# An antibody against signal peptidase I, one edit at a time

Let's begin with a proline. It sat in a loop of our target, signal peptidase I from Candidatus Spechtbacteria, with side chains from both chains of an antibody Fv gathered around its ring. All the structures and outcomes that follow were computed, and none was measured.

The target, possibly a single domain of the protein: MAWKLSPIFKYTVRGNSMEPTFFEGDSVIVNRLAYLFKKPKKNDVIILKYPKNKKREIMKRIQRVTHKSYFLVGDNVIQSTDSRHFGLVQKESIIGKVTEN

The starting Fv: VH: EVQLQESGPSLVKPSQTLSLTCSVTGDSISSGAWSWIRKFPGNKLEYMGYIKLFGRTSYHPSLKSRISITRDTSKNQYYLQLNSVTTEDTATYYCASVLDFVWGAGTTVTVSS VL: DIVLTQSPATLSVTPGDSVSLSCRASQSVLRNLHWYQQKSHESPRLLIKYASILESGIPSRFSGSGSGTDFTLSINSVETEDFGMYFCQQQRRRPFTFGGGTKLEIK

Backbone model:
Amino acid sequence: MAWKLSPIFKYTVRGNSMEPTFFEGDSVIVNRLAYLFKKPKKNDVIILKYPKNKKREIMKRIQRVTHKSYFLVGDNVIQSTDSRHFGLVQKESIIGKVTEN
Amino acid sequence: EVQLQESGPSLVKPSQTLSLTCSVTGDSISSGAWSWIRKFPGNKLEYMGYIKLFGRTSYHPSLKSRISITRDTSKNQYYLQLNSVTTEDTATYYCASVLDFVWGAGTTVTVSS
Amino acid sequence: DIVLTQSPATLSVTPGDSVSLSCRASQSVLRNLHWYQQKSHESPRLLIKYASILESGIPSRFSGSGSGTDFTLSINSVETEDFGMYFCQQQRRRPFTFGGGTKLEIK
């Protein structure tokens, strides 16, 4: 539980990986607490720590759930670095669920 | 497999509102992006707009003052309203999924007195 | 708006011919360019997505190439079922736009 951080925050989309769903500069609302009592599921759009640089946050869609691990894909399949490149991610890497924009 | 089907009137009088329904099966409309596209006589296609996560919309600028795309996720349907139609709005109207590239069968709407 | 210019407007061929259809964008769309086929009285069918990715179930005689502003749809050995309209579509910049189409017809 991250009580020192806002449970809800605004995220500004960076890059092209979620086009045409989200374009760079789009603002979304992220719920850090979305998965306290519910498991992430297919088609959720999430913010996560980038596996190759944990200081960077990225947005991806859950394409598949496999034994508490998540296969992520950007909606812009040709312009996205995602689980096709860095593999499955764990729930602990997930910062929150996109719930509004 | 995603399937889409348009329904609504085939004839609308000028100055009235054109209202169409797209019924979607095989996927939930709450998680994707869902569009309306029309084809004019003469084979010109126009991307009218779409509705995406949380009901946010994007409309073609030339239609922005007259178009509304809405949805009912409990019925898995989304809707087109086009106000103040003229004969220039005569077209075949398609609903289509943005991310899966699947189109409905289309419904032809004639705007005439 | 990004204008997509398709050429030629009409292409008359005999079954067995190989053909190329052009789509040029007024500004770069990267690889966010898709190709559709539409036969008479049918809805459009996706052939190629993201410039070069063949859609599942589409015959391998169809292929796509290009990036940026210049794109080509190729049909190797046209079959009788291939006659109809072909449209390109971009999804890089809103509003999303279509090309004017190429009619592929029997000679």

That proline was Pro20. Antibody residues are marked HC for heavy chain or LC for light chain, numbered sequentially along each; unmarked residues belong to the target.

## 1. HC Ser31 and HC Arg56

The opening round put threonine in place of HC Ser31 and lysine in place of HC Arg56. The serine, in CDR-H1, lay against Asn43 and hydrogen-bonded through its backbone to Arg61; the arginine, in CDR-H2, rested on Asn101.

The pair was expected to make little difference. Both conservative replacements kept the old contacts, and the starting design remained the running best.

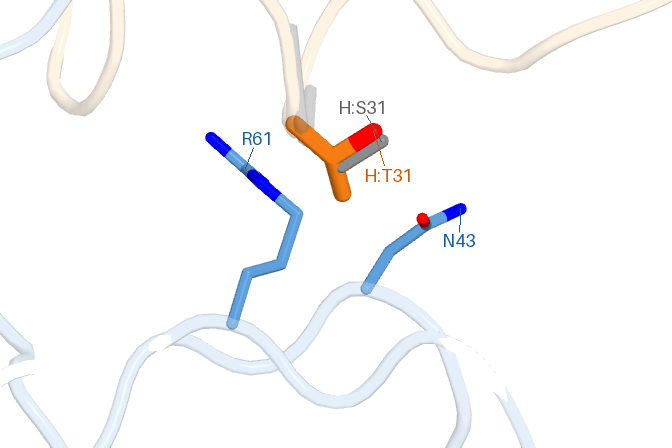
Threonine in place of HC Ser31 near Asn43 and Arg61, with the old side chain gray, the new one orange and target residues blue. The close-ups each come from a single predicted structure, whose polar contacts are dashed; the description keeps to bonds found in a majority of the models.

## 2. HC Ser31

Next came threonine in place of HC Ser31 alone, beside Asn43 and Arg61.

This was expected to help, and it became the running best. Threonine kept serine's contacts, its extra methyl perhaps improving the fit. Elsewhere, HC Tyr50 settled against Pro20, while HC Lys52 lost a salt bridge to Asp26 and HC Arg56 left Asn101. By inference, the lysine in round 1 had offset the benefit.

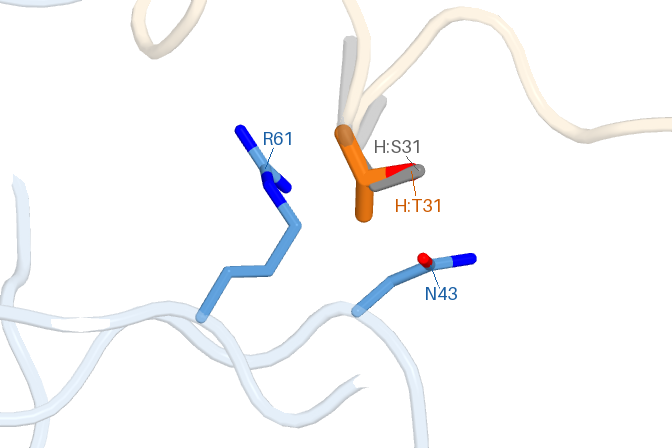
Threonine in place of HC Ser31, with Asn43 and Arg61.

## 3. HC Leu53

Tyrosine went in place of HC Leu53, a CDR-H2 residue nestled against Phe22 and Val45.

The result was a predicted loss. Tyrosine touched the same partners and LC Leu30 met Gln79, but HC Thr31 lost its backbone bond to Arg61. The ring may have been too bulky for this hydrophobic patch.

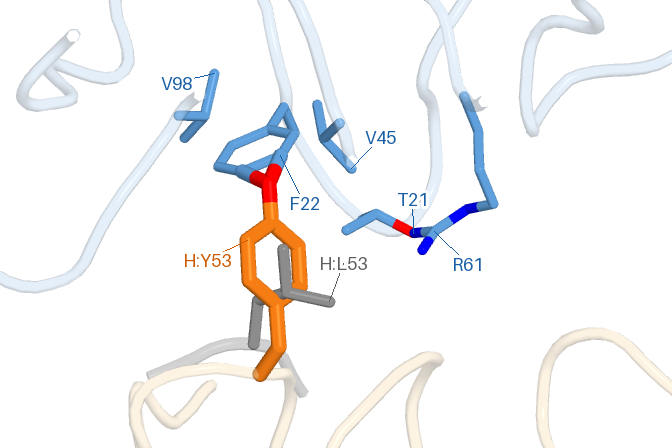
Tyrosine in place of HC Leu53, with Phe22, Val45 and Arg61.

## 4. LC Leu30

Over in CDR-L1, serine went in place of LC Leu30, which only grazed Gln79.

Predicted binding hardly moved, and the edit was not kept. Serine did hydrogen-bond to Gln79, but at the rim such a bond may be worth little more than one to water.

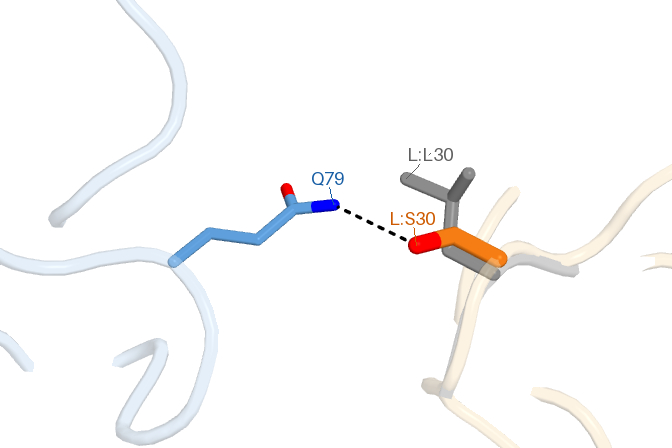
Serine in place of LC Leu30, with Gln79.

## 5. HC Lys52

This round tried methionine in place of HC Lys52, which lay along Thr21 and hydrogen-bonded to its backbone.

The variant was expected to be a weaker binder. Methionine preserved the packing but not the hydrogen bond, suggesting that a long chain was insufficient without lysine's charged tip.

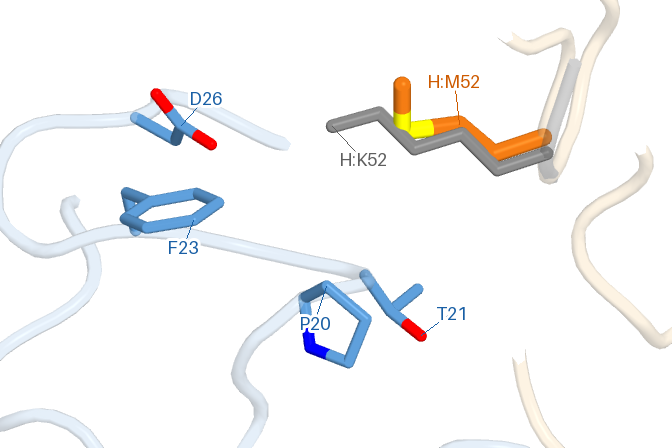
Methionine in place of HC Lys52, with Pro20, Thr21, Phe23 and Asp26.

## 6. HC Thr31

Glutamate went in place of HC Thr31, the residue touching Asn43 and bonded to Arg61.

It was expected to hurt. Yet glutamate kept those contacts and added a salt bridge to Lys41 and a hydrogen bond to Asn43. The contacts don't explain this one; stripping water from a charge may have cost more than the bonds returned.

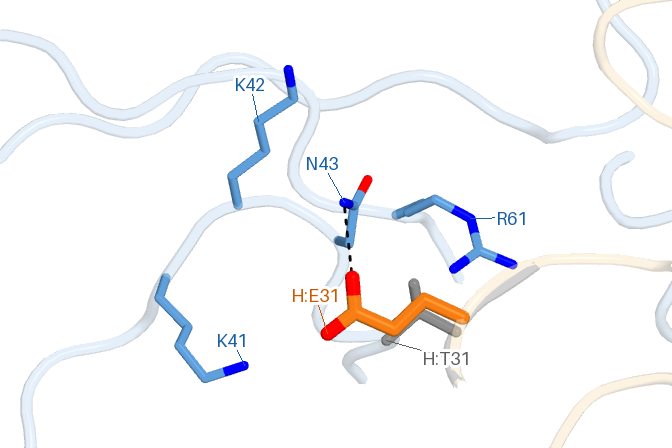
Glutamate in place of HC Thr31, with Lys41, Asn43 and Arg61.

## 7. HC Val98

In CDR-H3, leucine went in place of HC Val98, which by now just brushed Pro20.

This came out as a predicted loss. Leucine reached Pro20, but HC Tyr50 stopped packing there, so the longer side chain may simply have displaced a better partner.

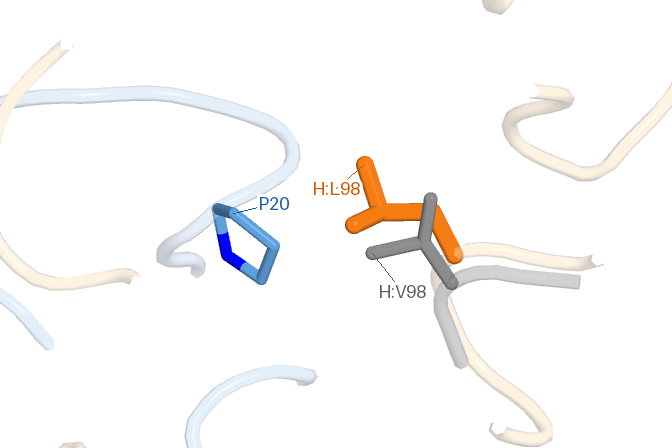
Leucine in place of HC Val98, with Pro20.

## 8. HC Leu99

Next door, proline went in place of HC Leu99, which pressed against Pro20 and Asp75.

The predicted loss was large, and the complex could not be modelled with any confidence. That left no contacts to read, though proline plausibly removed leucine's reach and distorted this short loop.

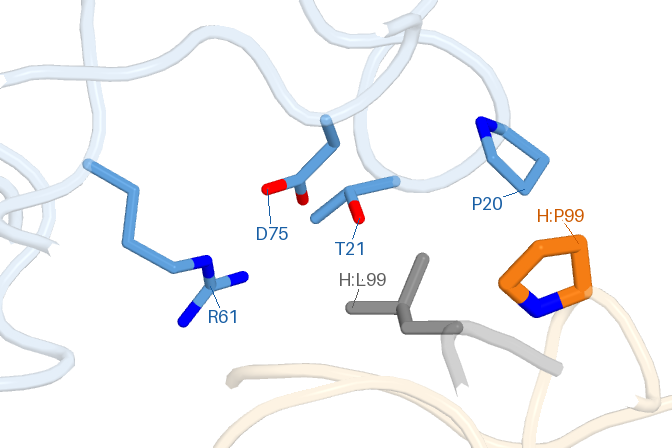
Proline in place of HC Leu99, laid onto the earlier design's pose, with Pro20 and Asp75.

## 9. LC Asn32

Serine went in place of LC Asn32, a CDR-L1 residue hydrogen-bonded to Asn76.

The prediction was essentially unchanged, so asparagine stayed. Serine made only glancing contact with Asn76; meanwhile HC Lys52 regained its salt bridge to Asp26 and HC Tyr50 eased off Pro20. The bond to Asn76 appeared dispensable.

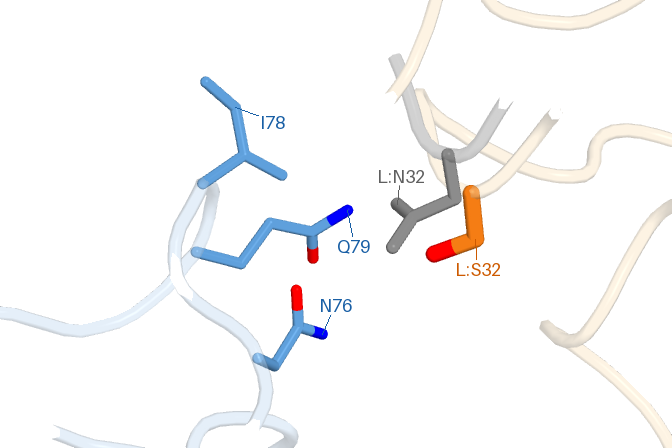
Serine in place of LC Asn32, with Asn76, Ile78 and Gln79.

## 10. HC Ser58 and LC Arg31

Two edits came together: aspartate in place of HC Ser58, which had no lasting target contact, and serine in place of LC Arg31, which leaned on Ile78.

This design was expected to be a stronger binder, and both edits entered the running best. The aspartate only skimmed Phe23, and the serine hardly reached Ile78. Those contacts offer no explanation, and neither edit can be credited alone.

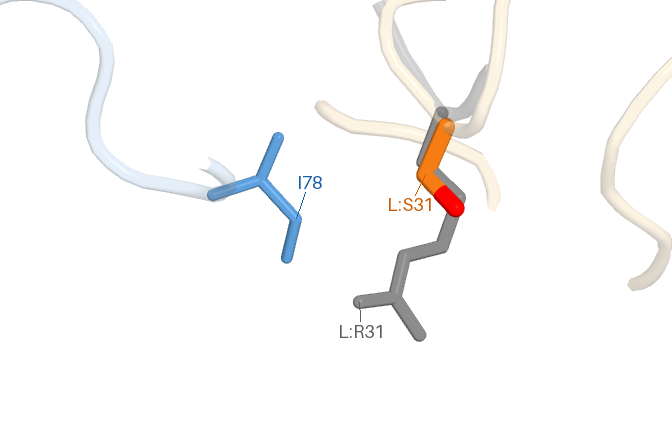
Serine in place of LC Arg31, with Ile78.

## 11. HC Lys52

Asparagine went in place of HC Lys52, still packed and hydrogen-bonded at Thr21.

The edit was expected to hurt. Asparagine bonded to Asn101 instead, where HC Phe54 and HC Arg56 also made contact. HC Tyr50 let go of Pro20, and HC Leu53 of Thr21. With a short, neutral residue here, CDR-H2 seemed to drift toward the target's C-terminus.

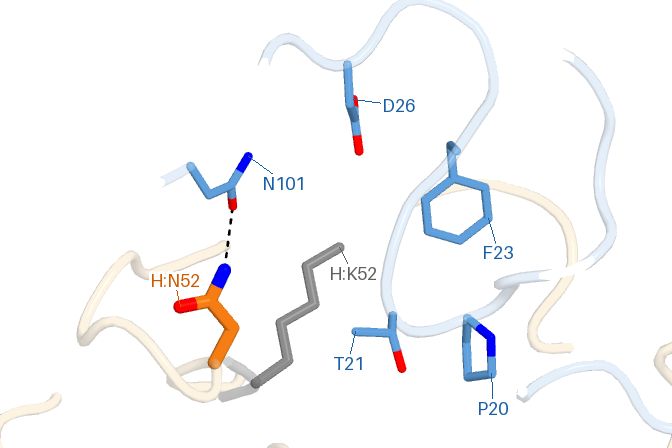
Asparagine in place of HC Lys52, with Pro20, Thr21 and Asn101.

## 12. HC Tyr50 and HC Phe54

This round paired aspartate in place of HC Tyr50 with valine in place of HC Phe54. The tyrosine packed against Pro20 and bonded to its backbone; the phenylalanine covered Phe22, Val98, Thr99 and Glu100.

Together they gave a predicted loss. Aspartate found no stable partner, and valine no longer reached Phe22. HC Arg56 moved onto Phe22 and Asp26, but the hydrogen bonds to Thr21 and Asn76 disappeared. Uncovering Pro20 was a plausible cause, though the edits were not separated.

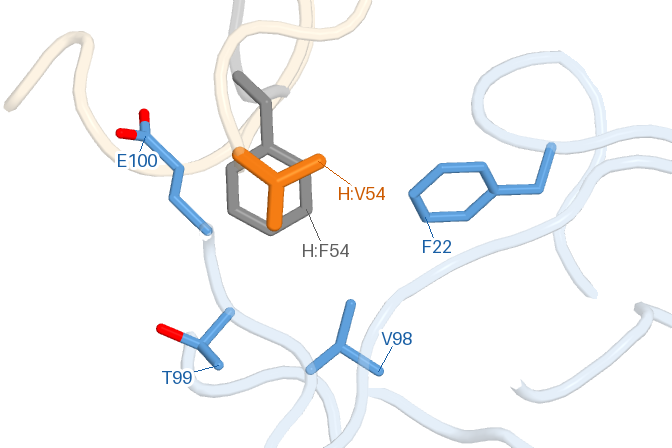
Valine in place of HC Phe54, with Phe22, Val98, Thr99 and Glu100.

## 13. HC Lys52

Glutamine went in place of HC Lys52, at its contact with Thr21.

This was expected to be a much weaker binder, even though glutamine kept both the packing and the hydrogen bond. LC Tyr50 gained a bond to the Asp75 backbone, while HC Tyr50 stopped packing on Pro20 and HC Leu53 left Val45. All three replacements for lysine were neutral, so its positive charge near Asp26 probably mattered, even without a steady salt bridge.

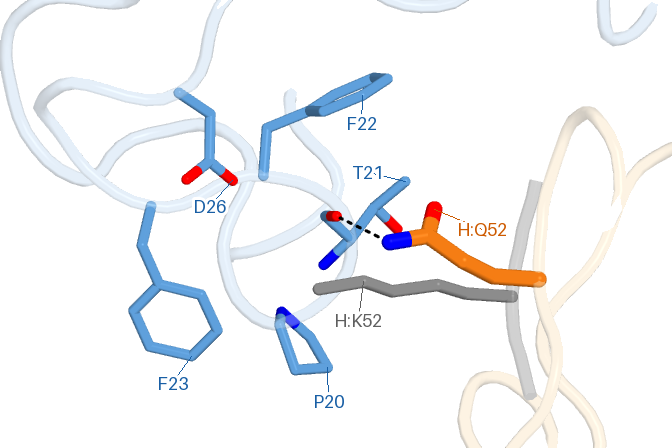
Glutamine in place of HC Lys52, with Pro20, Thr21 and Asp26.

## 14. HC Leu99

Tyrosine went in place of HC Leu99, against Pro20 and Asp75.

It was expected to hurt badly. Tyrosine stayed on Pro20 and hydrogen-bonded to Thr21 and Asp75, but the bonds from HC Thr31 to Arg61 and LC Asn32 to Asn76 broke. Taken with round 8, this suggested a space that closely matched leucine's shape.

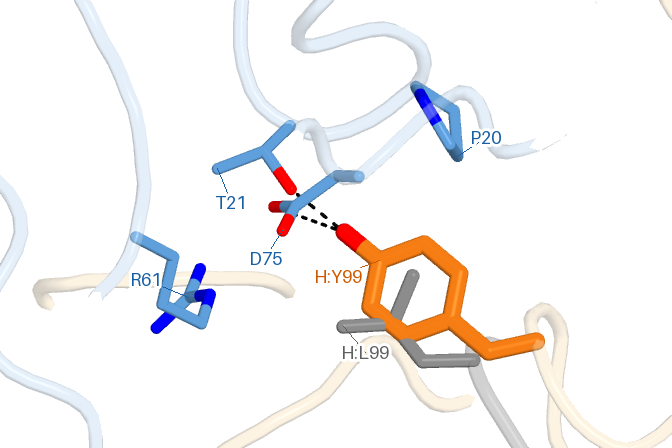
Tyrosine in place of HC Leu99, with Pro20, Thr21, Arg61 and Asp75.

## 15. HC Phe54

Proline went in place of HC Phe54, whose ring spanned Phe22 and Val98 through Glu100.

Here was a predicted gain, and a new running best. Proline itself rested only on Asn101, and HC Leu53 left Thr21. However, HC Asp27 now hydrogen-bonded to Asn43, and HC Ser30 packed and bonded with Glu100. A smaller, stiffer CDR-H2 turn may have let CDR-H1 come closer.

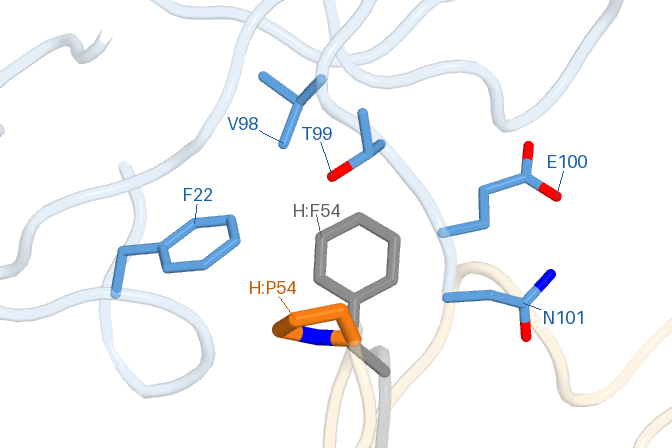
Proline in place of HC Phe54, with Phe22, Val98, Glu100 and Asn101.

## 16. HC Tyr50

Tryptophan went in place of HC Tyr50, which lay against Pro20 and bonded to its backbone.

The outcome was a large predicted loss. Tryptophan scarcely met Pro20, and HC Ser30 and HC Thr31 came away from Glu100. Like aspartate earlier, it probably could not supply tyrosine's combination of a fitting ring and a well-placed hydroxyl.

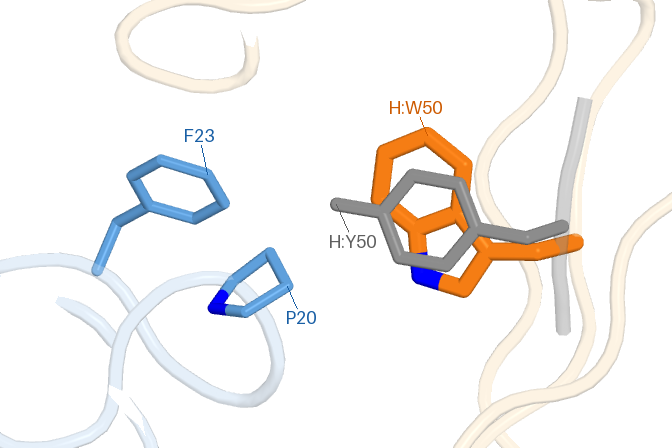
Tryptophan in place of HC Tyr50, with Pro20 and Phe23.

## 17. LC Asn32

Threonine went in place of LC Asn32, the hydrogen-bond partner of Asn76.

It was expected neither to help nor to hurt, and was not kept. Threonine gave up that bond and lightly touched Ile78. As with serine, the bond seemed to contribute little.

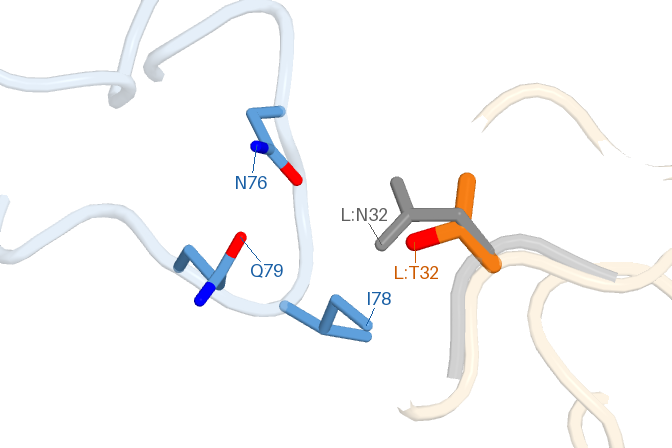
Threonine in place of LC Asn32, with Asn76 and Ile78.

## What this target wants

The overall best came from round 15, carrying HC Thr31, HC Pro54, HC Asp58 and LC Ser31. Its interface was modelled with confidence, and it was expected to be a much stronger binder than the start.

Its sequence: VH: EVQLQESGPSLVKPSQTLSLTCSVTGDSISTGAWSWIRKFPGNKLEYMGYIKLPGRTDYHPSLKSRISITRDTSKNQYYLQLNSVTTEDTATYYCASVLDFVWGAGTTVTVSS VL: DIVLTQSPATLSVTPGDSVSLSCRASQSVLSNLHWYQQKSHESPRLLIKYASILESGIPSRFSGSGSGTDFTLSINSVETEDFGMYFCQQQRRRPFTFGGGTKLEIK

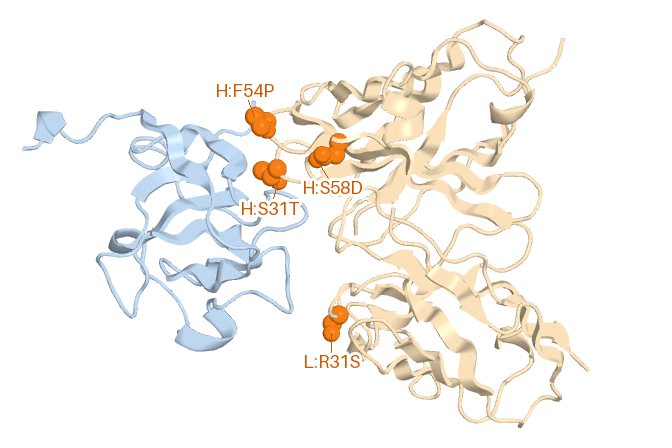
The whole final complex, with the target pale blue, the binder pale orange and side chains that differ from the start as orange spheres.

The predictions favored a close fit around Pro20 and Thr21: tyrosine's ring and hydroxyl at HC 50, a positively charged lysine at HC 52, and leucine at HC 99, with valine preferred to leucine at HC 98. Nearby, they favored leucine at HC 53 against Phe22 and Val45, a small, neutral threonine at HC 31 by Asn43, and a compact proline at HC 54.

In the light chain, LC Arg92 paired with Glu19, LC Arg94 lay on Phe23, LC Phe96 on Pro20, and LC Tyr50 on Val77 and Ile78, though none was varied. LC 30 and LC 32 tolerated small polar residues.

The predictions argued against extra bulk around Pro20 or Val45, proline at HC 99, and a neutral residue at HC 52. They also warned against chasing polar contacts: glutamate at HC 31 and tyrosine at HC 99 both made new bonds, and both were expected to hurt.